# Editing a nanobody against an excisionase

An isoleucine on a helix of the target, the excisionase from Novosphingobium barchaimii, offers a binder both a hydrophobic side chain to cover and a backbone to hydrogen-bond with. Every structure and binding effect here comes from a computer model's assessment of the interface, with nothing measured.

Target: MPFHRNAHRSNSSMPTPRQNDVGARTISVGLQEAARITGLSRRSLYNCASRGELPLRKVGAKTLVLVDDLHLLITGEAAV

Starting nanobody: EVQLVESGGGLVQAGGSLRLSCVASGISIKRSIMAWYRQPPGNERDWVATINPRGTNYADSVKGRFTVSRDNAKNTLYLQMNSLEPEDTATYYCWDLLYNIWGQGTLVTVSS

Co-folded model of the target and the binder:
């Protein structure tokens, strides 16, 4: 799945499987992947963001979302 | 330690069915956000389906043919694949969002 490294370029290279550590918790995805992961439309994701429920970050033309924030949005529980 | 182990891949004729399993250990999958991806030979890994507490979501190419589900008692994620086509040939991977961990993959080959 795309991380911000994989969101930059797409090839058959996969992220290395990770245990939970500080590095793994900074993983972000673009809005298309966020929609696939959550089952929410891009419009719904923007609505969540406008309500303060989902922090979005713009990096150039890309909009990114942290994986931990998607987890909290969908489950209602902070990542442990 | 968190681990995902896929199984159930094999050779199947076009039109056939196959069920893949992904056994999780070190985490409970009951409320997890998990997905299936597949990597066709010589191609990039593609999203297939996601399951989360709100429901399921599928790639257009598999809707109506594939069903993702989980068995909480066995801590196992399933992918039921029906009406298989040669284009479904790929290595299938399960993935957990929170831990960003993948299984080793299981190969599905669909012959015509």
């Amino acid at each position: 799945m795309p991380f911000h490294r994989n969101a930059h370029r797409s090839n058959s290279s996969m992220p290395t499987p990770r245990q939970n550590d500080v590095g793994a918790r900074t993983i972000s995805v673009g809005l298309q992947e966020a929609a696939r992961i959550t089952g929410l439309s891009r419009r719904s994701l923007y609505n969540c963001a406008s309500r303060g429920e989902l922090p979005l970050r713009k990096v150039g033309a890309k909009t990114l979302v942290l994986v931990d924030d998607l987890h909290l949005l969908i489950t209602g529980e902070a990542a442990v | 330690e968190v681990q995902l182990v896929e199984s159930g891949g094999g050779l199947v004729q076009a039109g056939g069915s196959l069920r893949l399993s992904c056994v999780a250990s070190g985490i409970s999958i009951k409320r997890s956000i998990m997905a299936w991806y597949r990597q066709p030979p010589g191609n990039e890994r593609d999203w297939v389906a996601t399951i989360n507490p709100r429901g399921t979501n599928y790639a257009d190419s598999v809707k109506g043919r594939f069903t993702v589900s989980r068995d909480n008692a066995k801590n196992t994620l399933y992918l039921q694949m029906n009406s298989l086509e040669p284009e479904d040939t790929a290595t299938y991977y399960c993935w957990d969002l929170l831990y960003n961990i993948w299984g080793q993959g299981t190969l599905v080959t669909v012959s015509s």

Numbering is sequential along each chain. The nanobody's binding loops CDR2 and CDR3 meet at that isoleucine, target Ile37, while CDR1 lies near target Ile74 and Thr75. The starting nanobody is the first working design, and each trial is compared with the working design it modifies.

## Trial 1: Asn52 to Phe, Ile101 to Pro

In CDR2, Asn52 hydrogen-bonds to the backbone of target Ile37 and Thr38 and touches target Ile74; Ile101 in CDR3 has no lasting contact. The pair underperforms in silico and is dropped. No reliable pose emerges, and either lost hydrogen bonds or a proline-distorted loop could be responsible.

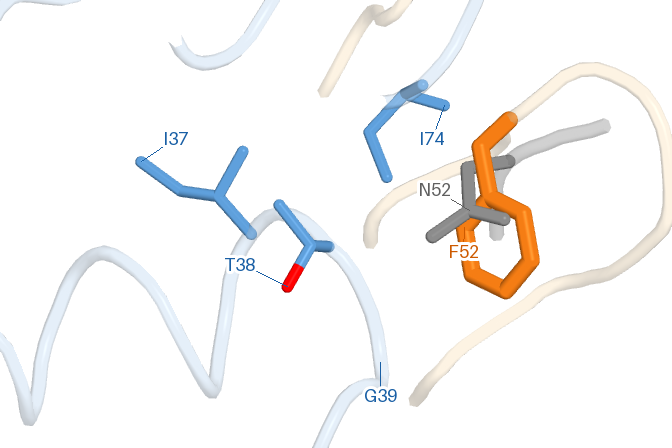
Asn52 to Phe, old side chain gray and new orange, with target Ile37, Thr38 and Ile74 in blue. Throughout, dashed lines are the polar contacts of just the one model drawn; a bond that most other predictions lack is treated as absent in the text.

## Trial 2: Asn100 to Glu

Asn100 in CDR3 rests against target Ile27. With glutamate, predicted binding is weaker, so asparagine stays. The variant's placement is uncertain, but a long, charged side chain may suit this hydrophobic neighbor poorly.

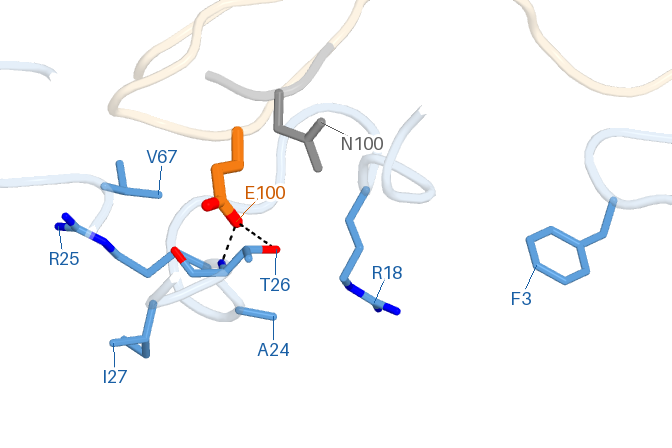
Asn100 to Glu, with target Arg18, Ile27 and Val67.

## Trial 3: Tyr99 to Asn

Tyr99 in CDR3 makes no consistent target contact. Predicted binding is essentially unchanged, and tyrosine is retained. Asparagine finds no regular partner either, which probably explains the tolerance.

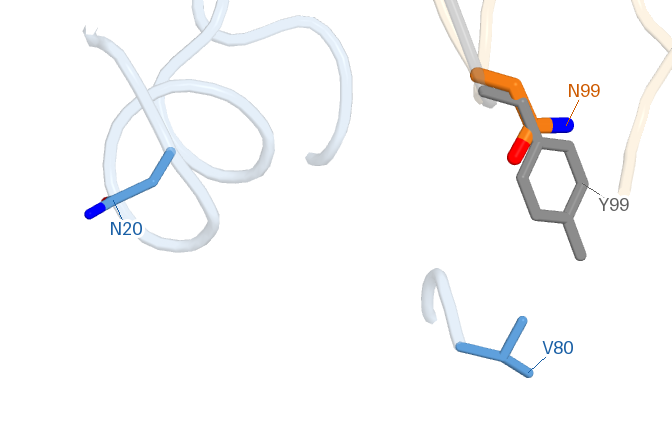
Tyr99 to Asn, with target Asn20 and Val80.

## Trial 4: Ile33 to Glu, Asn52 to Ile

Ile33 in CDR1 lies against target His71, Ile74 and Thr75, while binder Asn52 bonds to the target backbone. The variant is a poorer predicted binder and is discarded. Its contacts are unresolved; burying a charge and removing a hydrogen-bonding amide are both plausible costs.

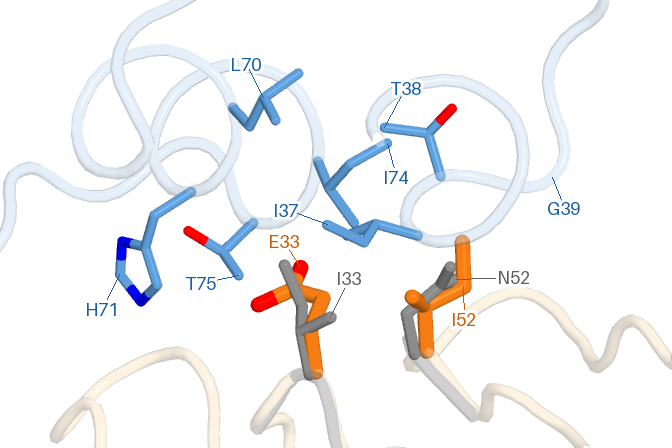
Ile33 to Glu and Asn52 to Ile, overlaid on the earlier pose, with target Ile37, Thr38 and Ile74.

## Trial 5: Tyr99 to His, Asn100 to Asp

Of these CDR3 neighbors, only Asn100 has a regular partner, target Ile27. The variant performs comparably in silico and is not adopted. The pose shifts, with histidine unengaged and aspartate still against target Ile27, suggesting that charge alone does not explain glutamate's result.

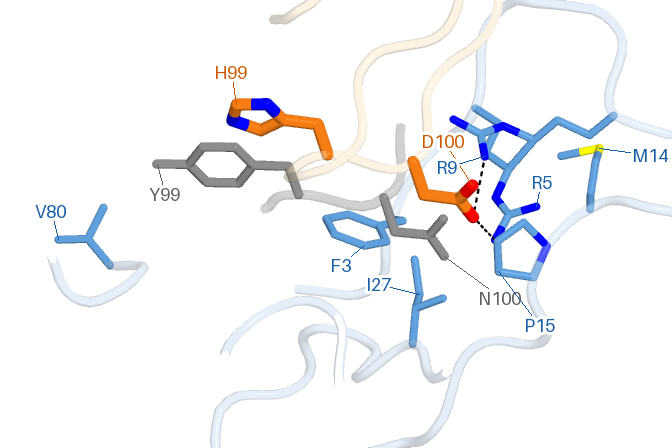
Tyr99 to His and Asn100 to Asp, with target Ile27 and Val80.

## Trial 6: Arg54 to Ser

Arg54 in CDR2 leans on target Ile74. Serine is predicted to weaken binding, so arginine remains. There is no dependable pose, but serine may be too short to cover the surface that arginine's long chain reaches.

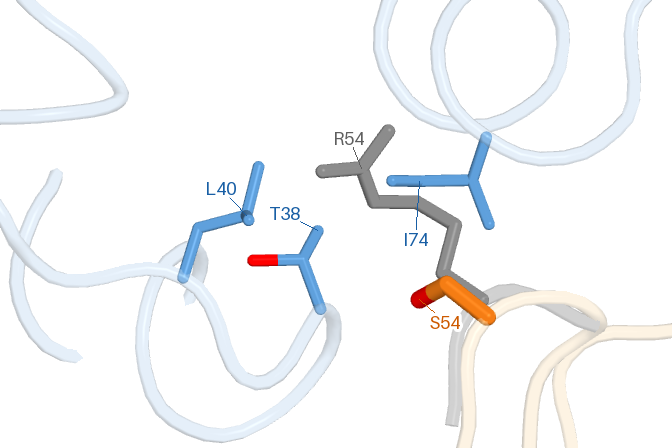
Arg54 to Ser, with target Thr38, Leu40 and Ile74.

## Trial 7: Ile33 to Trp

Binder Ile33 meets the target helix at His71, Ile74 and Thr75. The tryptophan variant is predicted to bind worse and is set aside. It cannot be placed confidently; the large indole may crowd the helix.

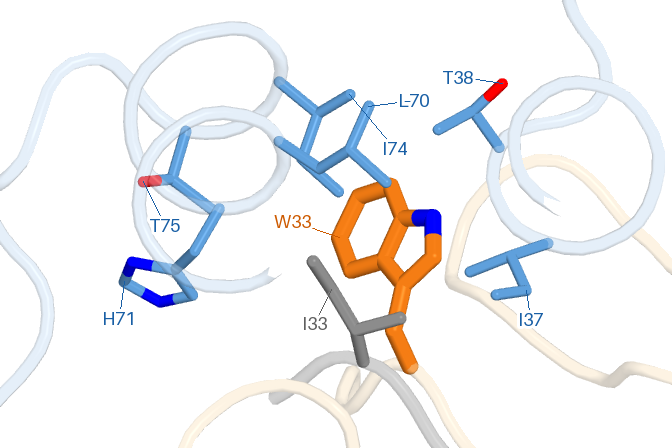
Ile33 to Trp, with target His71, Ile74 and Thr75.

## Trial 8: Asn57 to Phe

Asn57 in CDR2 hydrogen-bonds to the backbone of target Arg36 and touches target Gly39. Predicted binding is far stronger with phenylalanine, which joins the working design.

The ring lies over target Thr38 and Gly39. The pose shifts, and binder Arg54 gains a hydrogen bond to the backbone of target Thr38 and contact with target Leu40. Glycine leaves its backbone accessible to a flat ring, so this fit and the repositioning probably outweigh the lost bond.

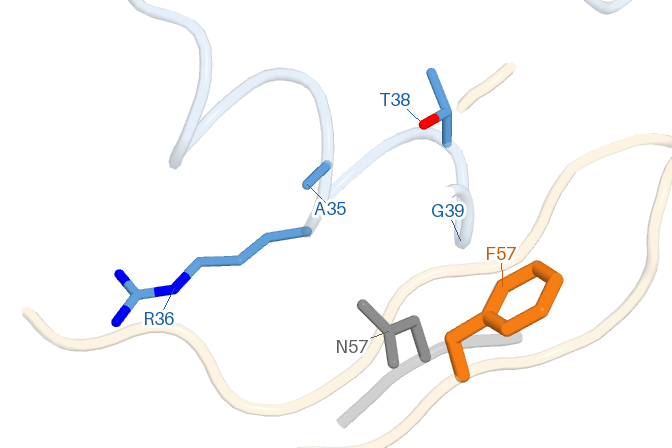
Asn57 to Phe, with target Arg36, Thr38 and Gly39.

## Trial 9: Asn52 to Ser

Binder Asn52 bonds to the backbone of target Ile37 and Thr38. Serine underperforms heavily in silico and is rejected. No trustworthy pose results. Although also polar, serine probably lacks the reach and geometry to reproduce the amide's bonds.

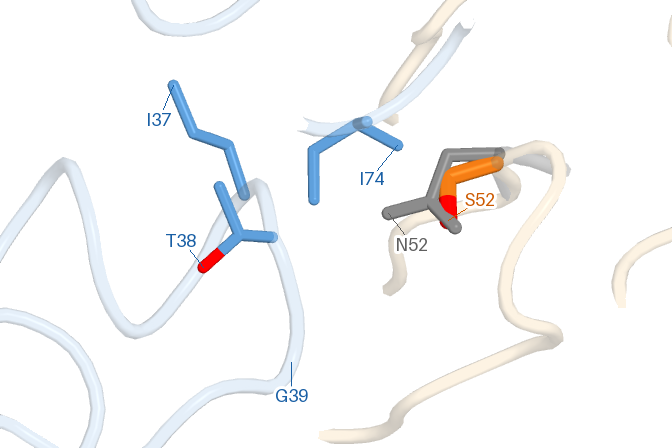
Asn52 to Ser, overlaid on the earlier pose, with target Ile37 and Thr38.

## Trial 10: Arg54 to Ser, Leu97 to Asn

Binder Arg54 now engages target Thr38, Leu40 and Ile74, and Leu97 in CDR3 covers target Ile37 and Val67. The variant is a much poorer predicted binder and is dropped. Its geometry is uncertain; both edits plausibly remove nonpolar contact, but their shares cannot be separated.

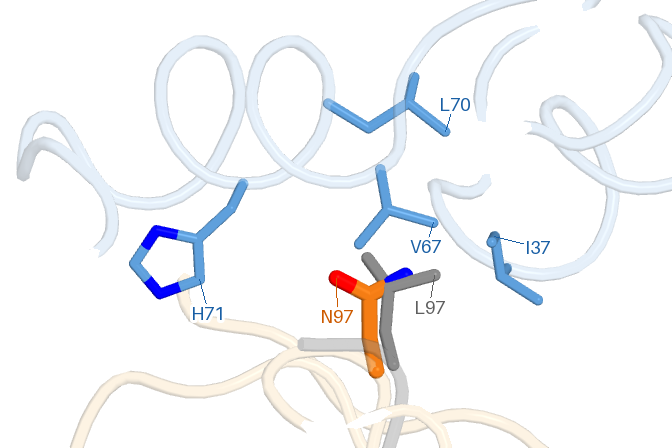
Leu97 to Asn, overlaid on the earlier pose, with target Ile37 and Val67.

## Trial 11: Thr50 to Asp

Thr50 in CDR2 hydrogen-bonds to the backbone of target Arg36 and touches target Ile37. Aspartate is predicted to weaken binding sharply, so threonine stays. The new contacts are unknown, but a carboxylate cannot donate a hydrogen bond as a hydroxyl does, and may be costly to bury.

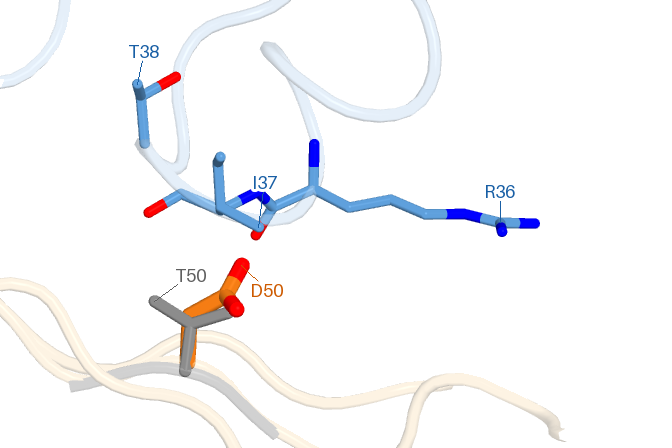
Thr50 to Asp, overlaid on the earlier pose, with target Arg36 and Ile37.

## Trial 12: Arg31 to Tyr

Arg31 in CDR1 bonds to the backbone of target Thr75 and forms a salt bridge with target Glu77. Tyrosine underperforms in silico and is not kept. It only grazes target Thr75, so the lost polar interactions are the likely cause.

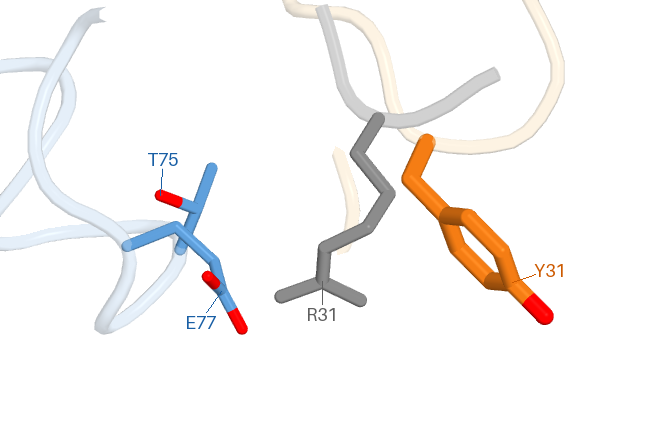
Arg31 to Tyr, with target Thr75 and Glu77.

## Trial 13: Phe57 to Gln

Binder Phe57 covers target Thr38 and Gly39. Predicted binding is far weaker with glutamine, and the ring remains. Though the pose is unresolved, both amides tried here trail phenylalanine, suggesting a preference for a broad, nonpolar face.

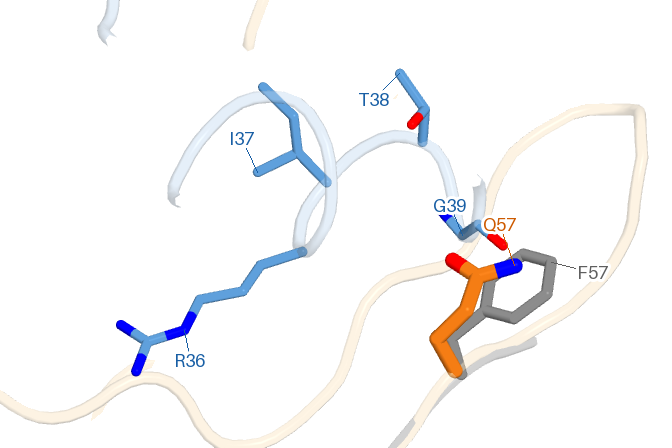
Phe57 to Gln, overlaid on the earlier pose, with target Thr38 and Gly39.

## Trial 14: Ile33 to Val, Arg54 to Trp

Binder Ile33 now touches target Ile37, Ile74 and Thr75. Binder Arg54 bonds to the backbone of target Thr38 and meets target Leu40 and Ile74. The pair outperforms the working design in silico, and both edits carry forward.

Valine touches only target Ile74. Tryptophan spreads across target Thr38, Leu40, Leu73 and Ile74, hydrogen-bonding to the backbone of the last. An indole combines a hydrophobic surface with an NH donor, which may suit this patch, but neither edit can be credited alone.

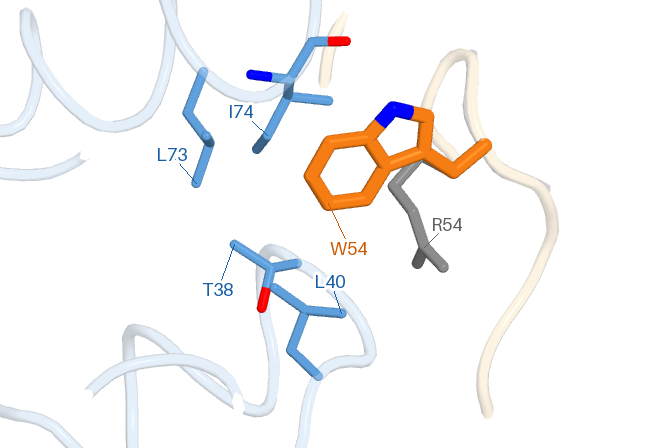
Arg54 to Trp, with the old binder overlaid on the new pose beside target Thr38, Leu40, Leu73 and Ile74.

## Trial 15: Thr50 to Lys

Binder Thr50 still bonds to the backbone of target Arg36 beside target Ile37. The lysine variant is predicted to bind much worse and is discarded. It has no convincing pose. With both charges disfavored, this spot probably needs something small and neutral.

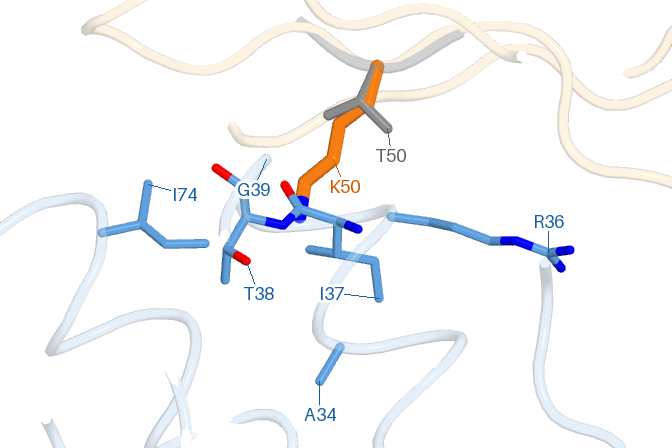
Thr50 to Lys, overlaid on the earlier pose, with target Arg36 and Ile37.

## Trial 16: Leu98 to Phe, Tyr99 to Lys

Leu98 in CDR3 contacts target His71 and Ala79, and its backbone bonds to target Arg25, which binder Tyr99 just brushes. Predicted binding is far weaker, and neither edit is kept. With no reliable structure, the contacts cannot explain the loss or assign it to either edit.

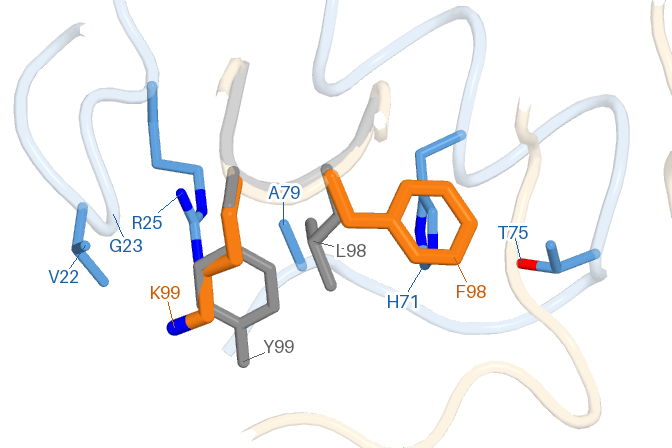
Leu98 to Phe and Tyr99 to Lys, overlaid on the earlier pose, with target Arg25, His71 and Ala79.

## Trial 17: Leu97 to Tyr

Binder Leu97 nestles among target Ile37, Val67 and His71. Tyrosine makes a far poorer predicted binder, so leucine stays. The variant's placement is doubtful; a rigid ring with a polar tip may not fit this largely hydrophobic space.

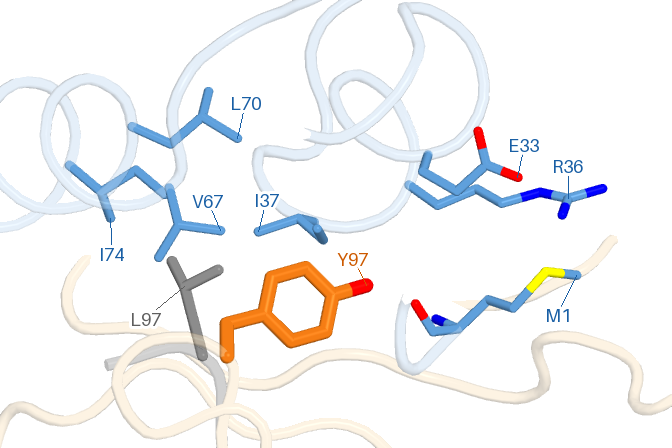
Leu97 to Tyr, overlaid on the earlier pose, with target Ile37, Val67 and Leu70.

## Trial 18: Asn100 to Tyr

Binder Asn100 touches target Ile27. Tyrosine is predicted to strengthen binding and enters the working design. The pose shifts, and the ring reaches target Pro17 and Val67 as well as Ile27. It likely supplies nonpolar coverage that asparagine, aspartate and glutamate cannot.

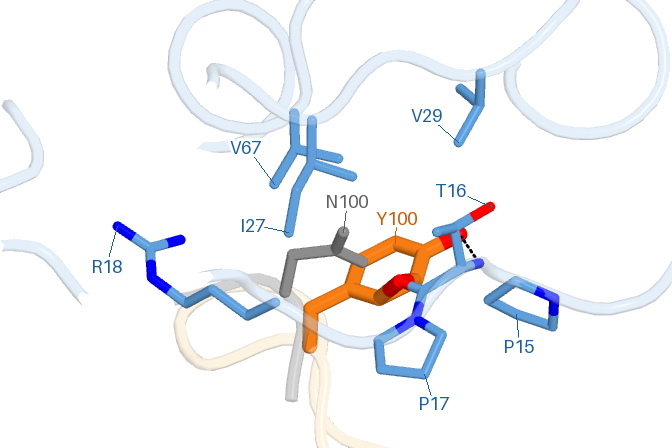
Asn100 to Tyr, with target Pro17, Ile27 and Val67.

## The resulting design

The best design combines Ile33 to Val, Arg54 to Trp, Asn57 to Phe and Asn100 to Tyr. It far outperforms the start in silico, with moderate confidence in its modelled interface.

Final nanobody: EVQLVESGGGLVQAGGSLRLSCVASGISIKRSVMAWYRQPPGNERDWVATINPWGTFYADSVKGRFTVSRDNAKNTLYLQMNSLEPEDTATYYCWDLLYYIWGQGTLVTVSS

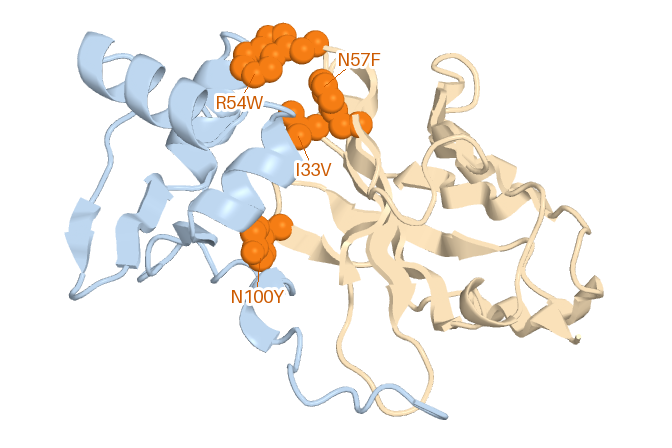
The whole final complex, target pale blue and binder pale orange, with side chains that differ from the start as orange spheres.

## What this target wants from a binder

The predictions favor a closely fitted center. Binder Thr50 and Asn52 supply compact, neutral hydrogen-bonding groups for the target backbone from Arg36 to Thr38. Binder Leu97 and a modest aliphatic residue at position 33 cover the hydrophobic surface around target Ile37, Val67 and Ile74, with binder Leu98 beside target His71. Binder Tyr37, Trp47 and Trp95 also contact the target but remain untested.

Around that center, the predictions favor aromatic binder residues: Phe57 over target Gly39, Tyr100 against target Ile27, and Trp54, tested only alongside Val33, by target Leu40 and Leu73. Arginine is preferred to tyrosine at binder position 31, where the final model keeps its bond to the backbone of target Thr75, though not the salt bridge.

The binder edits to avoid, on these predictions, are charge at 50, loss of the amide at 52, large rings at 33 or 97, serine at 54, amides at 57 and glutamate at 100.